# Side-chain changes in an antibody against a HicA family toxin

The target is a bacterial HicA family toxin: MAQIDKLIRKAIENPKNVRFSELCKLCEYSGMVLRQGDGSHKVYTRKEPPAFSLSLQEKDGMAKAYQVRQLINKLIELELIR

The starting antibody Fv, with its heavy (H:) and light (L:) chains each numbered sequentially: VH: QVQLQESGPGLVKPSETLSLTCTVSGGSVDSDWVNWGWIRQPPGKGLEWIGSIDVDRITKYNPSLKSRVTISVDTSKNQFSLKMNSMTAADTAVYYCARQHTIIKRGGPILRLHYFDYWGQGTLVTVSS VL: QSALTQPPSVSGAPGQRVAISCTGSSANINPRNNVHWYQQLPRTAPKLLIYGSSYRASGVPDRFSGSQSGTSASLVITGLQPEDEADYFCQSYDSSLKASVFGTGTKVTVL

The predicted pose of the binder on its target:
């Protein structure tokens, strides 16, 4: 819990400085499961309503900043982080 | 500090398209967790939010205006713009551009705050033959 | 038209206390959607006064205060000054409309 909270704070403070593995952890924290893909391209899906999917792509070990923002905005909209 | 300045024509003929530009200085139009918004005020009346755009080019529009409004960003000039089609006399107003914060950064709960901290001076747009 | 409701006007003598109400709905005033306040002096742009229901913007005197309860919010001006004569607007985010909404506006008159 405390490490996930720190990761959420990191993602908010600097979306450009989030590793791809860290973005994947955030998806898993939110109850999303890997639906397809591996390595540098993964699709995570939240099946529990409200359902949604995110397509994630790695670049040089890092997450793309817009995908970090997409996830954070969705988590706040759905009240899944506080 | 961040400053916003509207530019564009003050007079628009009925049925034509309004085109306004807001120049941002002292900050970047590509800043995280802010929206760049347009708000208007008919003479002697209240404020009406038109719409906004974020760093990822996601737009949100007032449902009553959505069918005729487009907001866009030009990063090379550090500007954002408003186009509004099919202008009528009812669209006569002072038009403001403004920066909107979206996320509170205090310790404690993460909250979505949608407040406008910097505003342009406004530009009067009159719709008249 | 979706707007937050404010009284059209309030008045007070210098030094007095005035309060401006802002009434919305559960979709636009709630613990997650706070209320912000703007002061608009004649022929000028609005200026942020209060954000997050109770935080004063930089440079705003402490005689301005805000609060929120239920689906309503309030702006209070104590020690009313002649320069406080202006229009005041509340604003929030409406989750149902996914839109920013402004209040109807209140003219404060200093007697």

All structures and outcomes here are computed predictions, and none comes from an experiment.

## H:D32N

We begin in CDR-H1, where H:D32 touches target P15 and forms a salt bridge with target R69. With asparagine there, predicted affinity is about the same. A hydrogen bond to R69 replaces the bridge, so this charge seems dispensable. The starting sequence remains our working design.

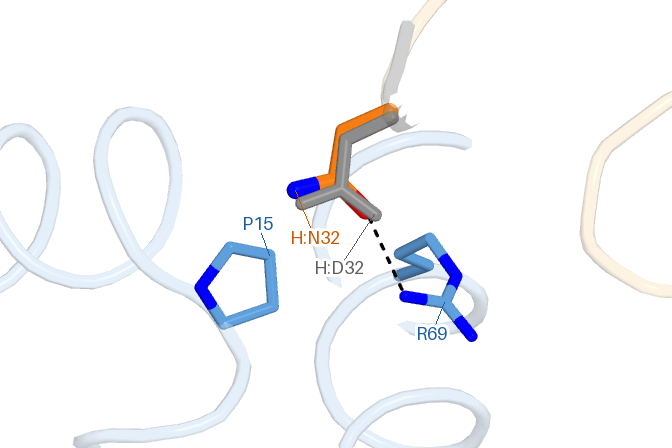
H:D32N beside target P15 and R69, with the old side chain gray, the new one orange and target residues blue. Each close-up shows one of several predicted models, with close polar atoms joined by dashes; the discussion ignores those that don't recur across predictions.

## H:R112M

H:R112, in CDR-H3, lies against target I76. Changing it to methionine leaves the modelled interface about as good. Methionine also meets I76, suggesting that the contact mainly needs a long nonpolar stem. We keep arginine.

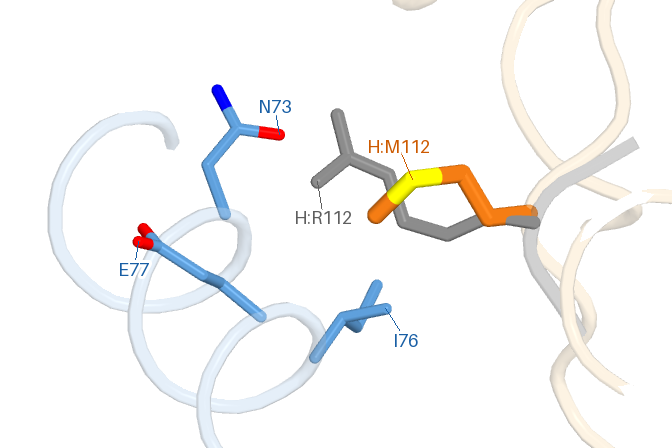
H:R112M with target N73, I76 and E77.

## L:R32H

In CDR-L1, L:R32 rests against target E79. The histidine variant is about as likely to bind, by the model. Histidine holds that contact and hydrogen-bonds to E79, while salt bridges appear from H:R112 to target E79 and from L:K98 to target E77. These additions bring no clear benefit, and arginine stays.

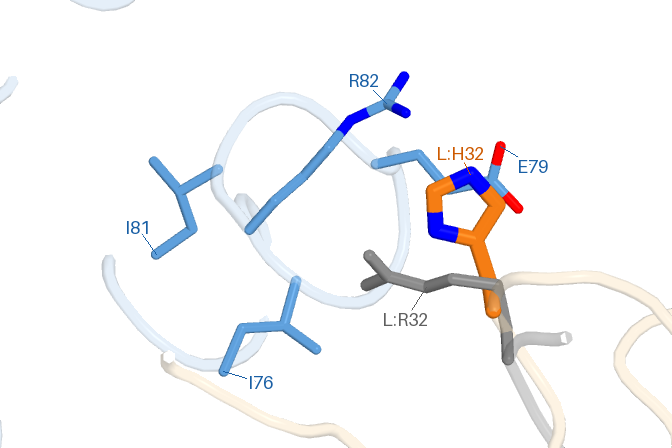
L:R32H with target I76, E79, I81 and R82.

## H:D56N

Now to CDR-H2, where H:D56 touches target Y66 and pairs with the charge of target R69. With asparagine, predicted affinity is far lower, and the antibody cannot be placed reliably. Asparagine has nearly the same shape, so the lost charge is the likely cause.

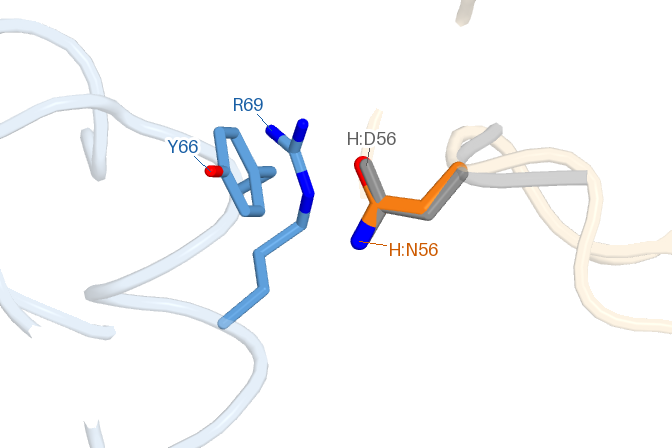
H:D56N laid onto the working design's pose, beside target Y66 and R69.

## H:D56E/H:I110R

This variant lengthens the acid facing target Y66 and R69, and puts arginine at H:I110, which contacts target I12, I76 and R82. The modelled interface deteriorates sharply, leaving no trustworthy pose. Glutamate may reach too far, or arginine may sit badly among nonpolar residues and next to R82. We cannot separate the two.

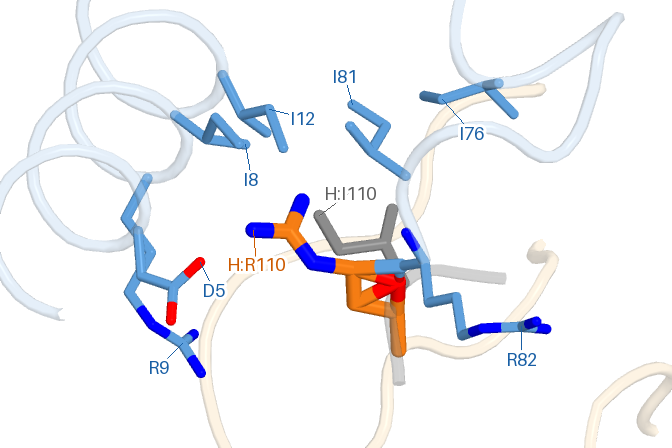
H:I110R with target D5, I8, R9, I12, I76, I81 and R82.

## H:D56S

What about serine in place of the aspartate at target Y66 and R69? This variant is far less likely to bind, by the model, and its placement is uncertain. A short, neutral hydroxyl probably cannot stand in for the salt bridge.

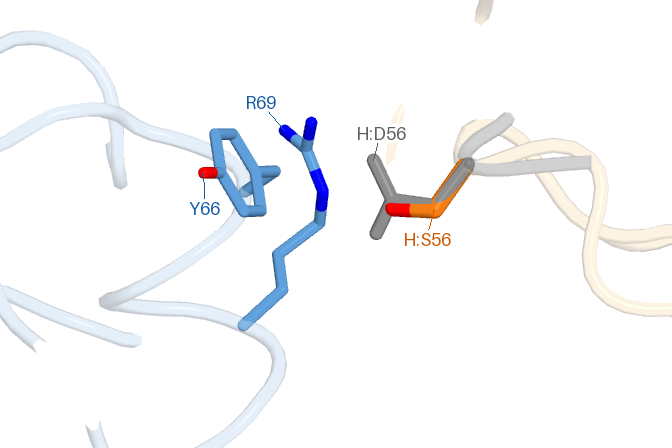
H:D56S overlaid on the working design's pose, near target Y66 and R69.

## L:A57P/L:S100D

Here we change L:A57 in CDR-L2 and L:S100 in CDR-L3, neither in steady contact with the target. Predicted affinity is essentially unchanged. Proline and aspartate make no lasting contact either, which probably explains why. Our working design is still the starting one.

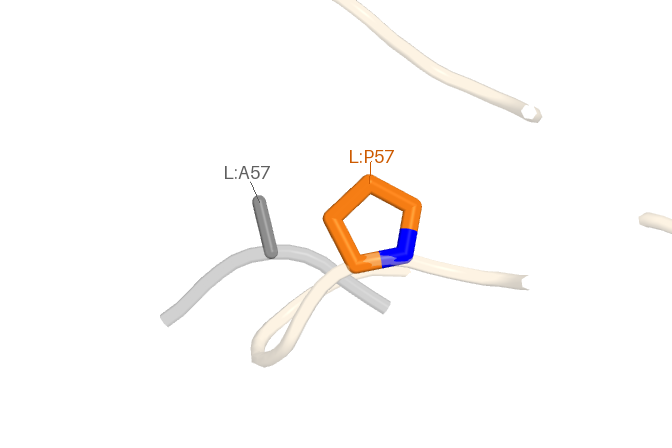
L:A57P, with no target residue close enough to draw.

## H:P109R

H:P109, in CDR-H3, only grazes target R82. With arginine in its place, the modelled interface improves, and this becomes the working design. Arginine also just brushes R82, so the contacts do not explain the gain.

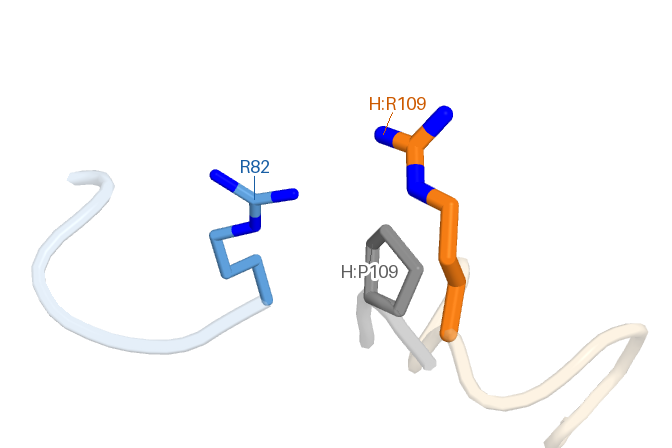
H:P109R beside target R82.

## H:V55I/H:I103D

Next, isoleucine replaces H:V55, which leans on target R69 from CDR-H2, and aspartate replaces H:I103, which meets target I76 from CDR-H3. Predicted affinity is much lower, and no dependable pose emerges. A charge against nonpolar I76 is the natural suspect, though this pair alone cannot show it.

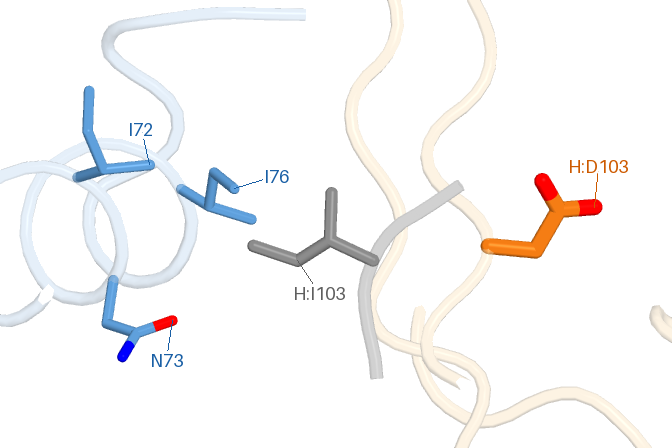
H:I103D laid onto the working design's pose, with target I72, N73 and I76.

## H:D56R/L:R32L

We reverse the charge facing target Y66 and R69, and put leucine at L:R32, which now both touches and forms a salt bridge with target E79. By the model, binding is far less likely, with no reliable placement. Both bridges become impossible, and the new arginine may repel R69, but either change could be responsible.

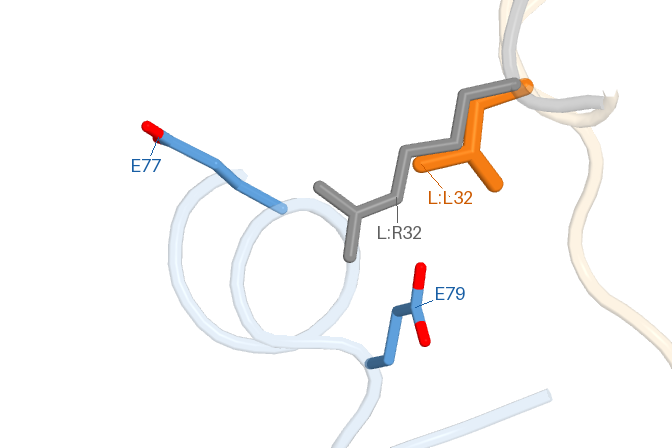
L:R32L overlaid on the working design's pose, near target E77 and E79.

## H:D32E

Back at H:D32, the partner of target P15 and R69, we lengthen the acid. Predicted affinity holds about level. Glutamate preserves both interactions, and H:D56 gains packing against R69. The position seems to tolerate extra length, but the working design is unchanged.

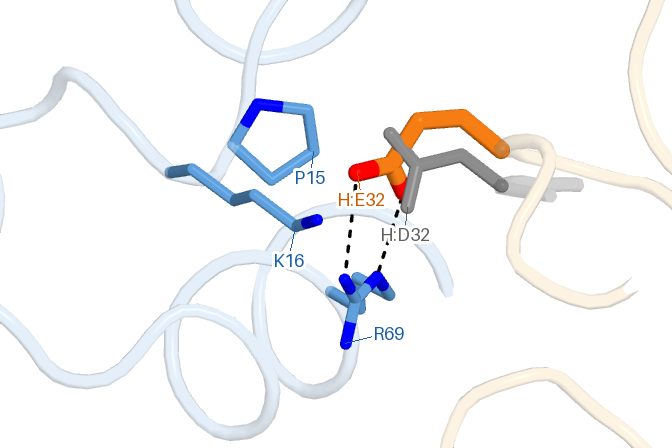
H:D32E with target P15, K16 and R69.

## H:V55I

Now the valine against target R69 becomes isoleucine on its own. Predicted affinity is higher, and we carry the change forward. Isoleucine still lies along R69, and the H:G108 backbone gains a hydrogen bond to target R9. The extra carbon may cover R69's stem better. This also points to H:I103D as the trouble in the earlier pair.

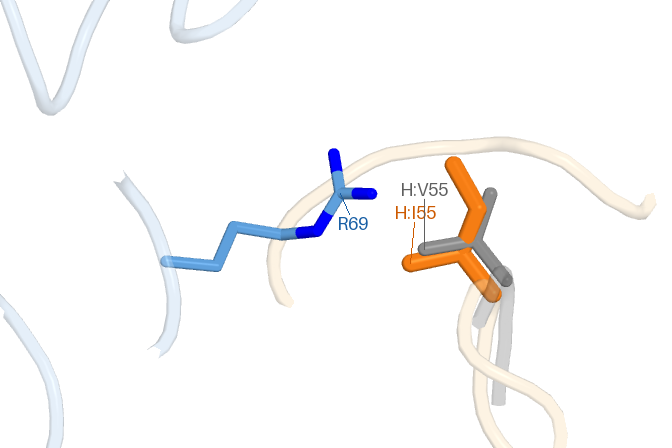
H:V55I beside target R69.

## H:I55D

Suppose that same isoleucine, against target R69, becomes aspartate. The modelled interface deteriorates badly, and the pose is no longer credible. Even beside a positive residue, this position apparently needs nonpolar contact more than another acid.

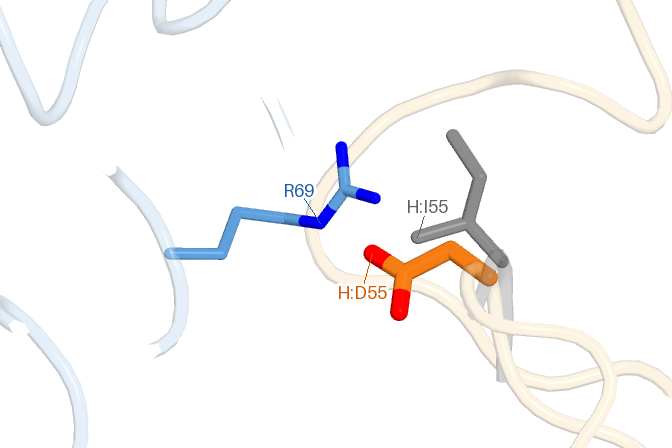
H:I55D beside target R69.

## H:I103L

H:I103 touches target I76, and here it becomes its isomer, leucine. The variant is about equally likely to bind, by the model. Leucine reaches target I12 as well as I76, but similar size and chemistry seem to give a similar fit. We stay with isoleucine.

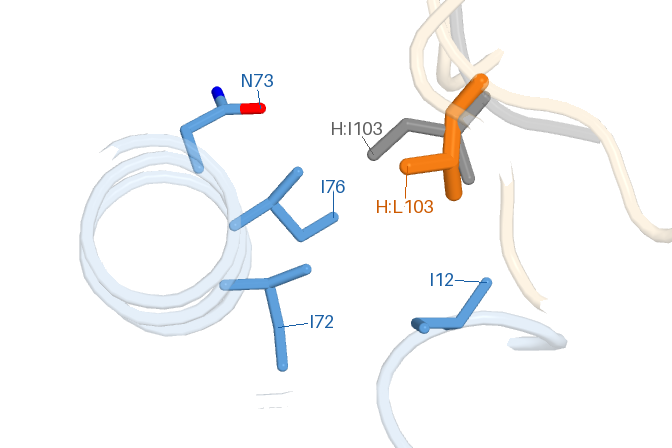
H:I103L with target I12, I72, N73 and I76.

## H:I103Y

At the same contact with target I76, we try tyrosine. Predicted affinity is far lower. The ring touches target I12 and I76, but the hydrogen bond from H:G108 to target R9 disappears. Since leucine reaches the same residues harmlessly, tyrosine's bulk or hydroxyl may be disturbing the loop.

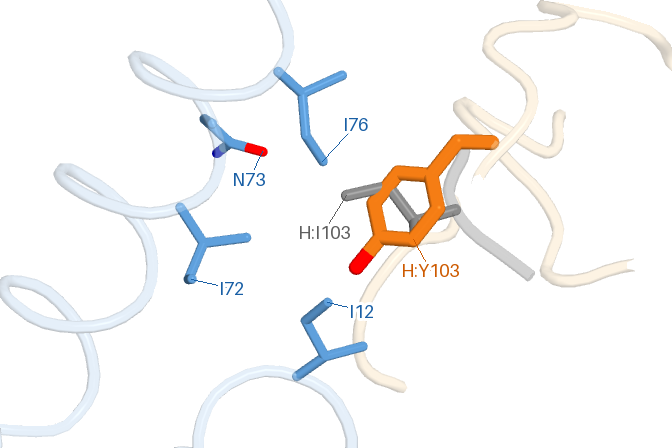
H:I103Y with target I12, I72, N73 and I76.

## H:D56E/H:R109D

This variant has glutamate for the aspartate at target Y66 and R69, and aspartate for the arginine skimming target R82. The modelled interface deteriorates severely, with no settled pose. Neither change is isolated, but every variant that replaces H:D56 has fared badly, suggesting that both its charge and its length matter.

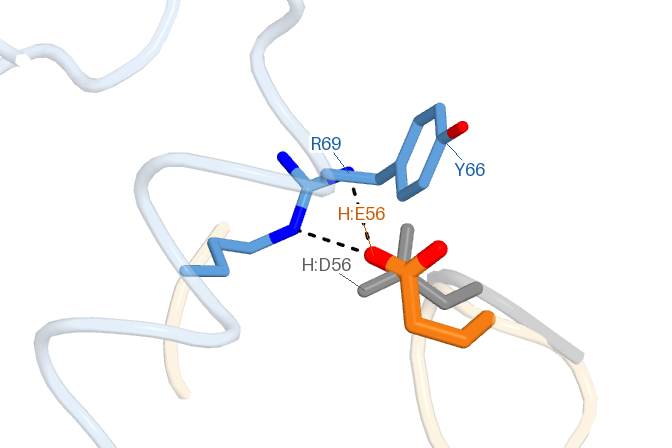
H:D56E with target Y66 and R69.

## H:K105I

H:K105, in CDR-H3, forms a salt bridge with target E13. With isoleucine there, the antibody is more likely to bind, by the model, and we adopt the change. Isoleucine nestles against target R9, I12 and E13. Covering this helical surface may be worth more than a salt bridge that competes with water.

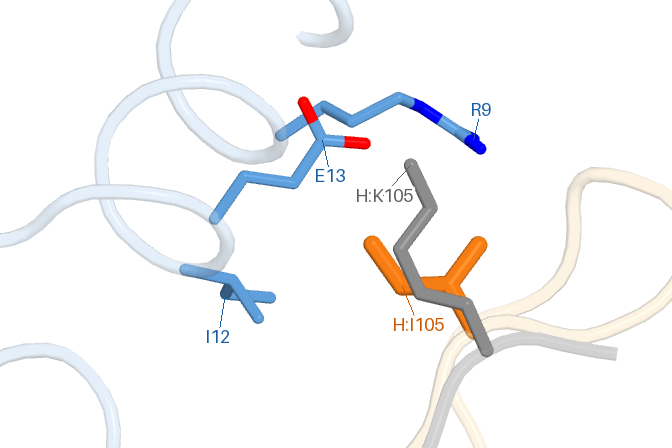
H:K105I with target R9, I12 and E13.

## H:D32E/H:I103L

Now we combine the longer acid at H:D32, which contacts target P15 and R69, with leucine at H:I103, which contacts target I76. Predicted affinity is higher, and both changes join the working design. Glutamate retains its partners, and leucine adds target I12. Elsewhere, H:R112 gains a hydrogen bond to target N73, while H:W33 loses touch with P15. Each change is neutral alone in an earlier background, so the gain may depend on their pairing or on changes adopted since.

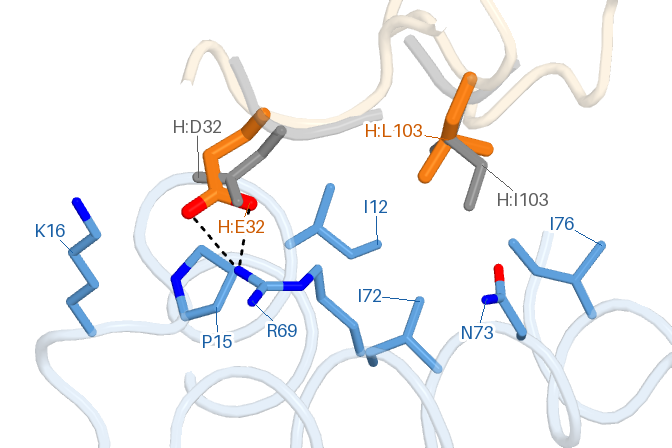
H:D32E/H:I103L with target I12, P15, K16, R69, I72, N73 and I76.

## H:D32E/H:V55I/H:I103L/H:K105I/H:P109R

These changes make up the best design overall, with a confidently modelled interface and far higher predicted affinity than at the start.

Its sequence is: VH: QVQLQESGPGLVKPSETLSLTCTVSGGSVDSEWVNWGWIRQPPGKGLEWIGSIDIDRITKYNPSLKSRVTISVDTSKNQFSLKMNSMTAADTAVYYCARQHTLIIRGGRILRLHYFDYWGQGTLVTVSS VL: QSALTQPPSVSGAPGQRVAISCTGSSANINPRNNVHWYQQLPRTAPKLLIYGSSYRASGVPDRFSGSQSGTSASLVITGLQPEDEADYFCQSYDSSLKASVFGTGTKVTVL

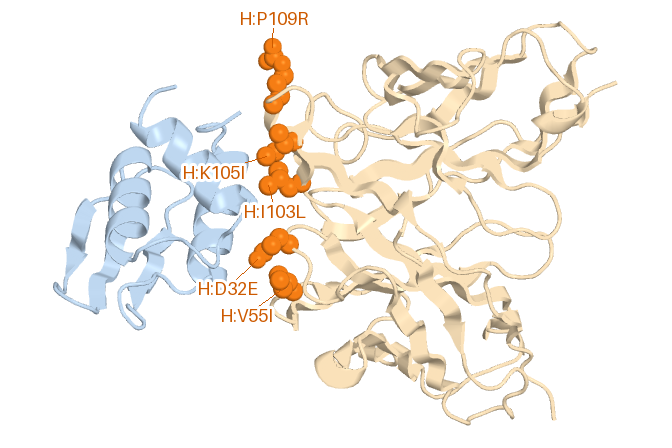
The whole final complex, with the target pale blue, the binder pale orange and side chains that differ from the start as orange spheres.

So what does this target want? Around target R69, the predictions favor aspartate at H:56, isoleucine at H:55 and a polar partner at the more tolerant H:32, where the best design has glutamate.

On the helical surface around target I12, I72 and I76, they favor nonpolar cover: leucine or isoleucine at H:103, with isoleucine retained at H:110. H:W33, never varied, lies against target I12, R69, I72 and N73 and hydrogen-bonds to the I12 backbone. Further along, H:R112 meets target N73 and I76, while L:R32 bridges to target E79 and hydrogen-bonds to the backbone of I76 and E77, though neither arginine appears essential.

The predictions also favor isoleucine at H:105 and arginine at H:109, for reasons the final contacts leave unclear. H:I105 is not among the main contacts there, and H:R109 sits near the like charge of target R82.

They argue against replacing H:D56, putting aspartate at H:55, or putting tyrosine, and probably aspartate, at H:103. An added contact or an opposite charge nearby is not enough by itself to raise predicted affinity.